The target is the head decoration protein from Desulfosarcina, and the site in question sets an awkward chemical problem. Its loops carry acids, E31, D68, D70 and E74, with one base, R34, close to them in the list of contacts. Alongside lie greasy side chains: M20, V66, A78 and L79 on one side, I92, W93 and P94 on another. How does one antibody Fv satisfy both charge and grease? Every structure here is a model, and every effect on binding is a computed interface score that no experiment has tested.

Target sequence: MEVQDTEVVSQLIAGETHEMKPVTIASGAGELARGTVLGLVTASNQYNQHNPAGSDGTETARAILVGDVDATSEDVSALAYVLGKFRTSDLIWPGGITDTQKEAALLDLQDRGILVDTDWS

The first parent is an Fv of two chains, VH and VL, each numbered sequentially from its own first residue.

Starting design: VH: EVKLLESGPGLVQPSQTLSLTCTVSGFSVSTRSVSWVRQPPGKGLEWIAAIWGKNVKRYNSALKSRLSINRDTSKSQVFLKMNSLQTEDTAIYFCTRLQGNTQSQYWGPGTMVTVSS VL: DIQMTQSPPSLSASLGDKVTITCQASQDVYELLAWYQQKPGKAPRQLIRYTSNLDLGTPSRFSGSGSGRDFSFSISNVASEDIASYYCLQWFYLYTFGAGTKLEIK

Folding the sequences together gives this model.
């Protein structure tokens, strides 16, 4: 149950400061919802869901998806947050992610200025 | 071929619980989202709820306290439950795959739900 | 919660006219806005995605523009098959349809 004053901002965003950039979501990423943690495929400079067990660059969390997309059959243009304050509970993680992996991803995001916490007020 | 088909009770009484089923083919509900949208007779469209892979669920804020969305991937079905029905819940209910930045245009034909004594 | 204010609620046009429908969002939705057409007795159909990108099969006489909070949808050279209700949809945060615009040919 959220505190009433956190409902003044959009779900996910926990502060007034945020930056977005256009990104390409790689074909084959499937259907992704707002709040999905993204990594960057370094060979293509395209984004995909963060994959902590990966080796293509997506093992490093780098951004948060702004709006829902379906990238099943083609590359799609989308927006991603690359800076800001976000609620951890509103992030969407890959299936099977461990607490240790999630903590590593949160540190990767923090190093880029994407701050996450459940207690932003 | 992608298809979505709604089924429901047709006529229900106020205060009862609505149960709707969307049966899909041509895609997996374990990886693809399904939304519910309703339209009262002669009125506009209202998004109600959606479910994504990884069991992410979203609800229209005004209706959230009465709604529950679930799925059964083995039956290729998505279910919408709405408690405490009122006459203003009378509408055609569609299941659909809403697509903001892709060309997917898949809607079911809709099912009419009438809430009256 | 994002509110979408669509106008006008109804519109009467002659064949060949240009018509314009507007939607205003209660907060910035960037370019995350789509336009839908619903013909009588039918399910809705997406015509335009991402503010201005025409879906496959959408005639080129349809167009969309705008960003942020203010969006427009236009039909040039209105034809009889364009008799329908039209809806904007924001998908930045949850999903909100505009109230709709019913287009009739006079």
């Amino acid at each position: 149950m959220e505190v009433q004053d956190t409902e003044v901002v959009s779900q996910l965003i926990a502060g007034e400061t945020h930056e977005m950039k256009p990104v390409t979501i790689a074909s084959g990423a499937g259907e992704l919802a707002r709040g999905t943690v993204l990594g960057l495929v370094t060979a293509s400079n395209q984004y995909n869901q963060h994959n902590p067990a990966g080796s293509d660059g997506t093992e490093t969390a780098r951004a948060i998806l702004v709006g829902d997309v379906d990238a099943t059959s083609e590359d799609v243009s989308a927006l991603a947050y690359v800076l800001g304050k976000f609620r951890t509970s509103d992030l969407i993680w890959p299936g099977g992610i461990t607490d240790t992996q999630k903590e590593a991803a949160l540190l990767d995001l923090q190093d880029r200025g994407i701050l996450v916490d459940t207690d932003w007020s | 071929e992608v298809k979505l088909l709604e089924s429901g009770p047709g006529l229900v009484q106020p205060s009862q619980t609505l149960s709707l089923t969307c049966t899909v083919s041509g895609f997996s509900v374990s990886t693809r989202s399904v939304s519910w949208v309703r339209q009262p007779p002669g009125k506009g469209l209202e998004w109600i709820a959606a479910i994504w892979g990884k069991n992410v669920k979203r609800y229209n804020s005004a209706l959230k306290s009465r709604l529950s969305i679930n799925r059964d991937t083995s039956k290729s079905q998505v279910f919408l439950k709405m408690n405490s029905l009122q006459t203003e819940d009378t509408a055609i209910y569609f299941c659909t795959r809403l697509q903001g930045n892709t060309q997917s245009q898949y809607w079911g034909p809709g099912t009419m739900v009438t809430v009256s004594s | 919660d994002i509110q979408m204010t669509q106008s006008p609620p109804s519109l009467s046009a002659s064949l060949g006219d240009k018509v314009t429908i507007t939607c205003q969002a209660s907060q910035d939705v960037y370019e995350l806005l789509a336009w839908y057409q619903q013909k009588p007795g039918k399910a809705p159909r997406q015509l335009i995605r991402y503010t201005s990108n025409l879906d496959l099969g959408t005639p080129s006489r349809f167009s969309g523009s705008g960003s942020g909070r203010d969006f427009s949808f236009s039909i040039s050279n209105v034809a009889s098959e364009d008799i329908a209700s039209y809806y904007c949809l924001q998908w930045f945060y949850l999903y909100t349809f505009g109230a709709g615009t019913k287009l009739e040919i006079k």

Q: In the parent, VH R97 sits in CDR-H3 and VL Y30 in CDR-L1. What happens in the mutant VH R97H + VL Y30F, which trades a full positive charge for an imidazole and removes a hydroxyl?

A: Computed binding stays about level, so the parent is kept. R97 forms salt bridges with the target's E31 and D70; H97 keeps only D70, through a hydrogen bond and packing. Y30 packs on target M20 and L79, whereas F30 holds M20 alone, and VL L32 picks up L79. Perhaps the surviving polar contact and the relayed greasy one make up for what is lost.

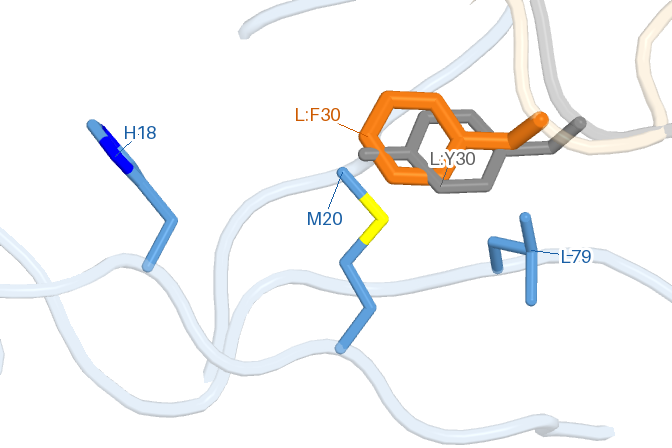
VL Y30F, with the old side chain in gray, the new one in orange and target residues H18, M20 and L79 in blue. Here and below, any dashes link polar atoms that lie close in one sampled model; some don't hold up in repeat predictions, and the text doesn't count them.

Q: What if the same arginine becomes a short, neutral amide while an aromatic ring in CDR-L3 shrinks to a small aliphatic group: VH R97N + VL F92V?

A: This mutant is expected to be a weaker binder, and the parent stays. R97 has its salt bridges to E31 and D70; F92 packs on target M20, R34 and V66, and its backbone hydrogen-bonds to R34. The model settles on no reliable placement for either new residue. A likely reason is that asparagine has no charge to offer the two acids, though the valine may share the blame.

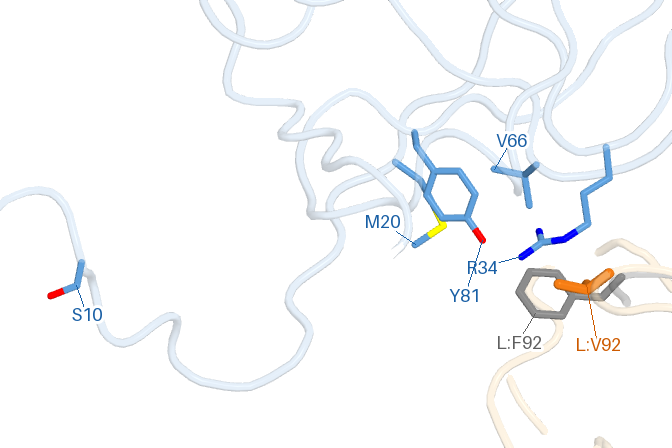
VL F92V, shown with target residues S10, M20, R34, V66 and Y81.

Q: Now two tyrosines of VL change, one in CDR-L2 and one in CDR-L3. How does VL Y50F + VL Y93H fare?

A: Computed binding goes down, and the parent remains in place. Y50 makes only marginal contact with target S77 and A78, and Y93 packs on Q11. Neither replacement is placed with confidence. The smaller ring of histidine may cover Q11 less well, but such modest starting contacts don't fully explain the drop.

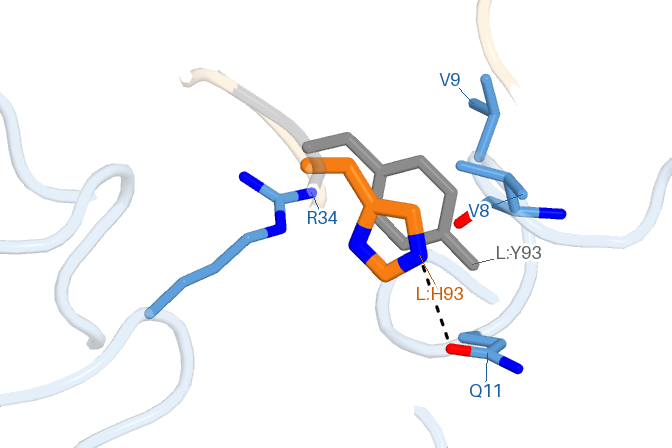
VL Y93H, shown with target residues V8, V9, Q11 and R34.

Q: Two neighbors in CDR-H2 change together: VH K54Q + VH V56I. One gives up a charge and the other gains a methylene. Which way does binding move?

A: This mutant is expected to be a stronger binder, and it becomes the parent. K54 hydrogen-bonds to target Q49 and packs on P94; Q54 merely grazes Q49, I92 and W93. I56 stays packed on I92, as V56 was, and the unchanged VH N101 now packs on V76. The larger isoleucine may fill the greasy space beside I92 better, although the two mutations are never separated.

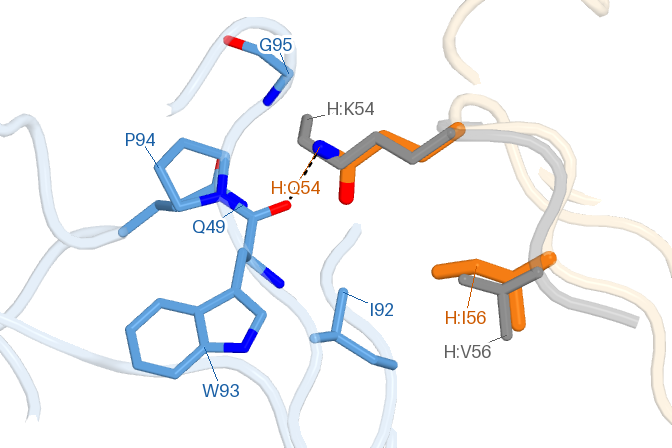
VH K54Q + VH V56I, shown with target residues Q49, I92, W93, P94 and G95.

Q: CDR-L3 presents two adjacent aromatics, W91 and F92. What does VL W91Y + VL F92S do?

A: Computed binding goes down sharply, so the parent holds. W91 packs on target G67, while F92 covers M20, R34 and V66 and adds its backbone hydrogen bond to R34. Neither Y91 nor S92 has a dependable position in the model. Serine is small and polar, probably a poor substitute for a ring facing M20 and V66.

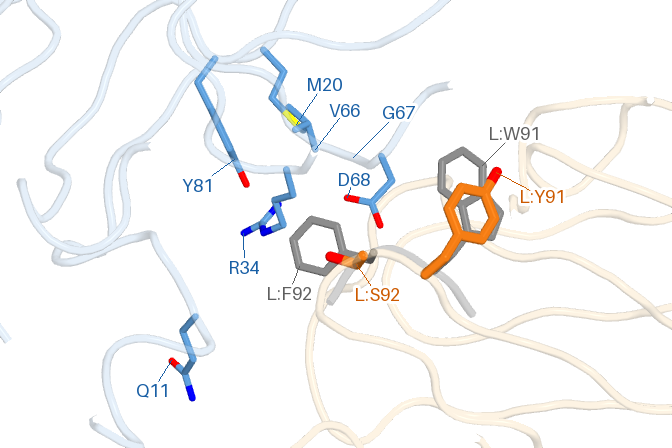
VL W91Y + VL F92S, shown with target residues Q11, M20, R34, V66, G67, D68 and Y81.

Q: Can VH trade polarity for bulk? The mutant is VH T31V + VH R58W, with T31 in CDR-H1 and R58 in CDR-H2.

A: It is expected to be a much weaker binder, and the parent is unchanged. T31 only brushes target E31, but the side chain of R58 hydrogen-bonds to the backbone of R34. Both new side chains lack a trustworthy placement. Tryptophan is large and mostly nonpolar, so it probably can't replace arginine's polar contact.

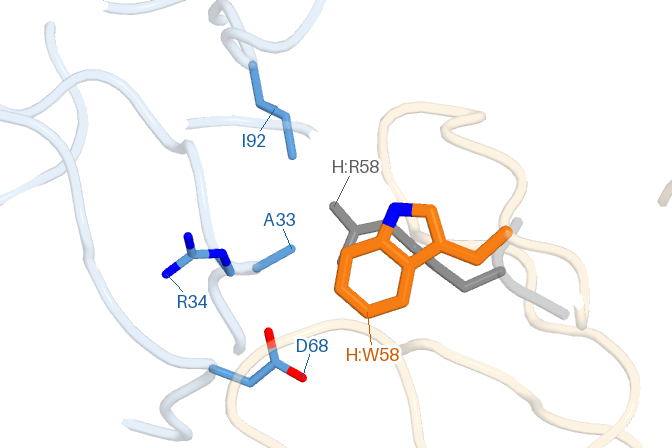
VH R58W, shown with target residues A33, R34, D68 and I92.

Q: The next mutant is VH Q54V + VL L32W, a smaller, greasier residue in CDR-H2 and a far larger one in CDR-L1. Does the site accept them?

A: Computed binding falls a long way, and the parent stays. Q54 has only loose contact with target Q49, I92 and W93, while L32 packs on L79. Neither V54 nor W32 is modelled with confidence. One plausible cause is that tryptophan is simply too big for leucine's place, but valine is not cleared.

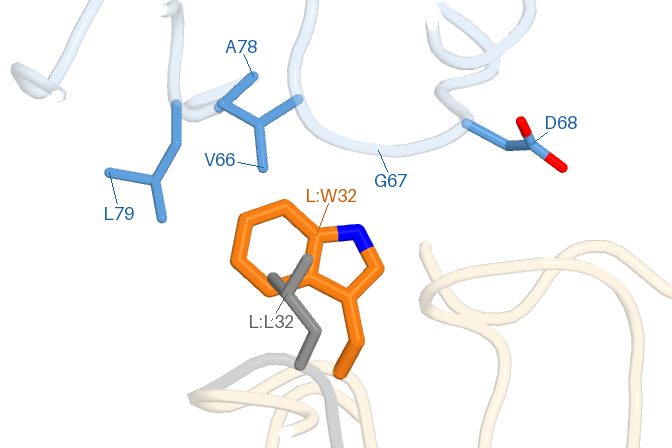
VL L32W, shown with target residues V66, G67, D68, A78 and L79.

Q: Suppose position 54 takes a long, flexible, nonpolar chain instead, and CDR-L2 a bigger ring: VH Q54M + VL Y50W?

A: Computed binding barely moves, so the parent is retained. M54 still makes only light contact, now with target Q49, W93, P94 and G95. In this parent, the side chain of Y50 hydrogen-bonds to the backbone of S77; W50 gives that up and packs on A78 and L79. The lost polar contact and the added greasy ones may roughly cancel.

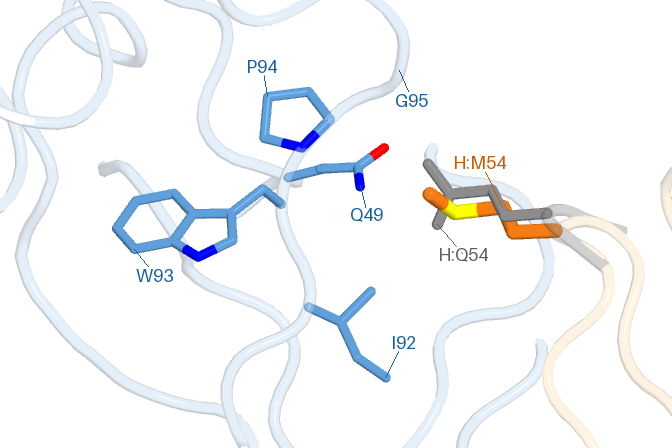
VH Q54M, shown with target residues Q49, I92, W93, P94 and G95.

Q: Three mutations arrive at once: VH R32K in CDR-H1, VL E31F in CDR-L1 and VL Y93D in CDR-L3. One keeps its charge, one swaps an acid for a ring, and one swaps a ring for an acid. What is the sum?

A: This mutant is expected to be a far stronger binder, and it becomes the parent. K32 keeps the salt bridge with target D70 and the contacts with T72, and also packs on E31 and D70. VL E31 has no steady contact, but F31 packs on L79. Y93 packs on Q11, whereas D93 forms a salt bridge with R34. VL Y50 and F92 gain packing on S77 and L79, while Y30 loses a hydrogen bond to H18. Placing opposite charge by R34 and grease by L79 plausibly helps, but no single mutation can claim the gain.

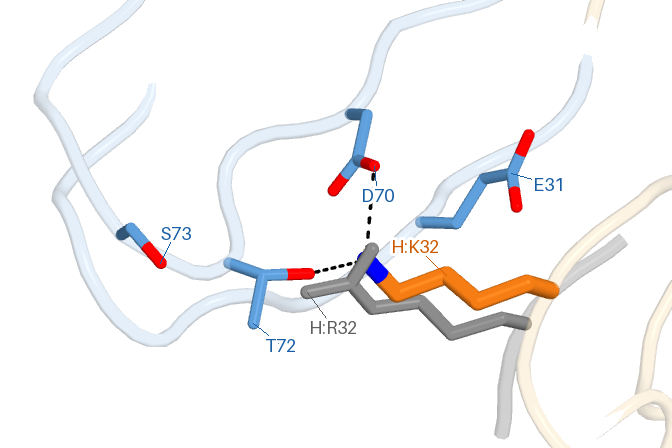
VH R32K, shown with target residues E31, D70, T72 and S73.

Q: How much change can the greasy VL patch absorb? Try VL Y30R + VL L32F + VL F92W.

A: Computed binding drops steeply, and the parent survives. Y30 packs on target M20 and L79, L32 on L79, and F92 on M20, V66 and L79 with its backbone hydrogen bond to R34. None of the three replacements finds a reliable pose. Arginine's charge is probably unwelcome between M20 and L79, though the larger rings may do harm too.

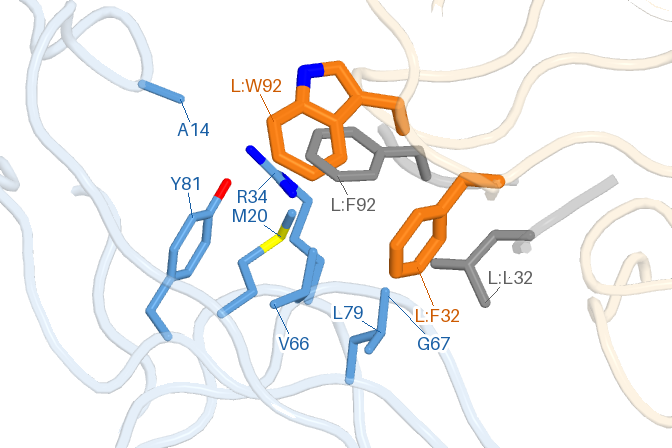
VL L32F + VL F92W, shown with target residues A14, M20, R34, V66, G67, L79 and Y81.

Q: Back in VH, CDR-H2 gets a smaller aromatic and CDR-H3 swaps an amide for a thioether: VH W52F + VH Q99M. Gain or loss?

A: Gain: computed binding goes up, and this mutant is the new parent. W52 packs on target E31, A33 and D68; F52 keeps A33 and D68. Q99 has one hydrogen bond to E31, while M99 packs on E31, D68, V69 and D70. Methionine's long, flexible chain may cover this loop more fully, but the pair is tested only together.

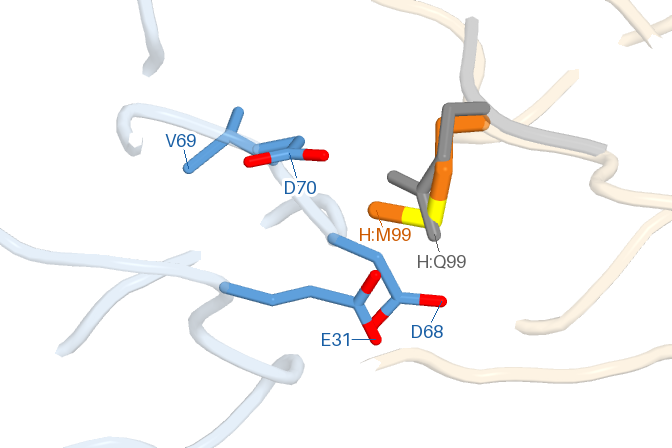
VH Q99M, shown with target residues E31, D68, V69 and D70.

Q: What do a charge in CDR-H3 and an imidazole in CDR-L1 bring, in VH S104R + VL Y30H?

A: Very little: computed binding is about the same, and the parent is kept. Position 104 has no steady target contact before or after. H30 packs on target M20 and L79 just as Y30 does, presumably because it still offers a flat aromatic ring.

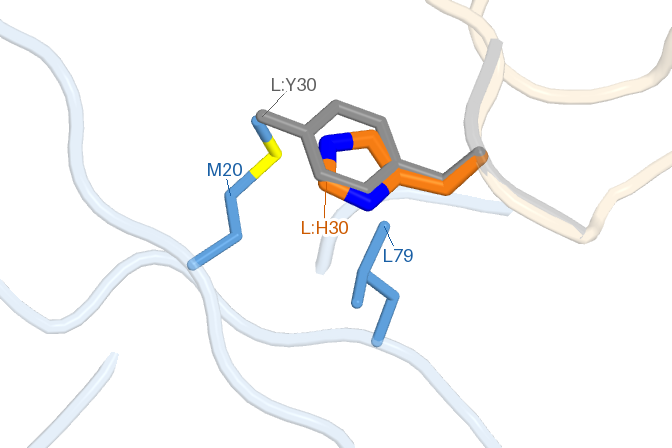
VL Y30H, shown with target residues M20 and L79.

Q: Two conservative swaps follow, VH K32R + VH M99L, in CDR-H1 and CDR-H3. Are they as mild as they look?

A: No: this mutant is expected to be a much weaker binder, and the parent stands. R32 keeps its salt bridge with target D70 and its contacts with T72, but no longer packs on E31 or D70. L99 loses V69. VH N101 also loses its packing on V69 and its hydrogen bond to the backbone of D70, while Q54 gains one to the backbone of W93. Leucine's shorter reach may matter, yet the contacts don't account for so large a fall.

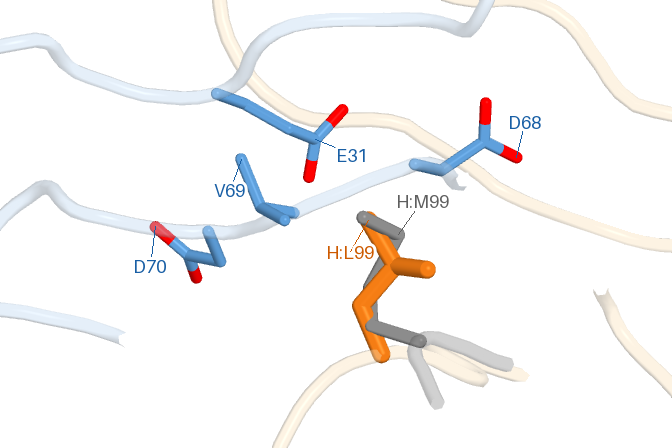
VH M99L, shown with target residues E31, D68, V69 and D70.

Q: Last, VL F31M + VL F92W: one ring in CDR-L1 becomes a flexible chain, and one in CDR-L3 grows. Does the patch hold?

A: Computed binding falls heavily, and the parent is kept. F31 packs on target P22, A78 and L79; M31 has no steady contact. W92 keeps M20, V66 and the backbone hydrogen bond to R34 but loses L79. The whole pose shifts, and VL L32 and W91 lose L79 and G67. Tryptophan's extra bulk may push the chain out of place, though the loss of the F31 ring could equally be involved.

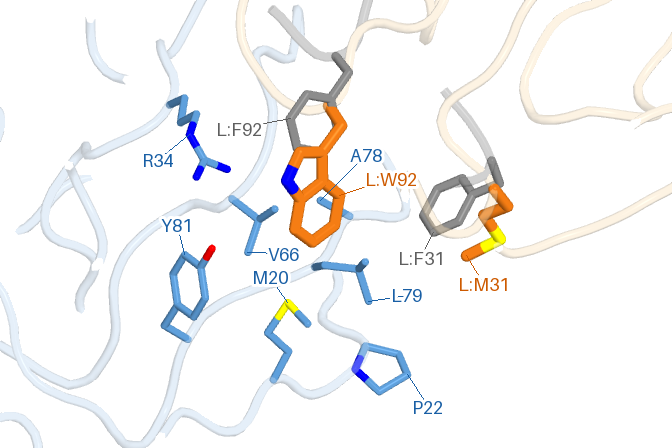
VL F31M + VL F92W, shown with target residues M20, P22, R34, V66, A78, L79 and Y81.

The best design is therefore the parent that carries VH R32K, W52F, K54Q, V56I and Q99M with VL E31F and Y93D. It is predicted to bind far more strongly than the starting design.

Final design: VH: EVKLLESGPGLVQPSQTLSLTCTVSGFSVSTKSVSWVRQPPGKGLEWIAAIFGQNIKRYNSALKSRLSINRDTSKSQVFLKMNSLQTEDTAIYFCTRLMGNTQSQYWGPGTMVTVSS VL: DIQMTQSPPSLSASLGDKVTITCQASQDVYFLLAWYQQKPGKAPRQLIRYTSNLDLGTPSRFSGSGSGRDFSFSISNVASEDIASYYCLQWFDLYTFGAGTKLEIK

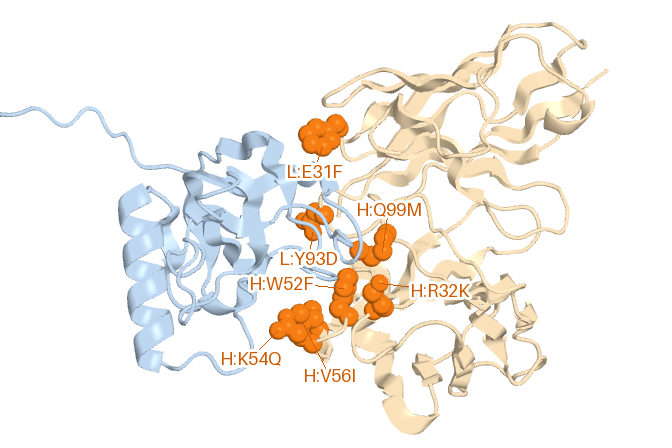
The whole final complex, with the target in pale blue, the binder in pale orange and the side chains that differ from the start as orange spheres.

What does this target want from a binder? On the VH side, the predictions favor positive charge facing E31 and D70: lysine at 32 and arginine at 97, where histidine is tolerated in one pairing and asparagine appears in a weaker mutant. Arginine at 58 reaches the backbone of R34, and tryptophan there is best avoided. Methionine at 99 and isoleucine at 56 suit their greasy contacts, and phenylalanine serves at 52. On the VL side, the patch around M20, V66 and L79 favors phenylalanine at 31 and 92 and leucine at 32. At 92, valine, serine and tryptophan all occur in weaker mutants; at 32, so do phenylalanine and tryptophan. Position 30 accepts several aromatic rings, but arginine there is a risk. W91 is worth keeping over G67, and aspartate at 93 answers R34. Most of these mutations are tested in company, so each preference is a well-supported guess rather than an isolated effect.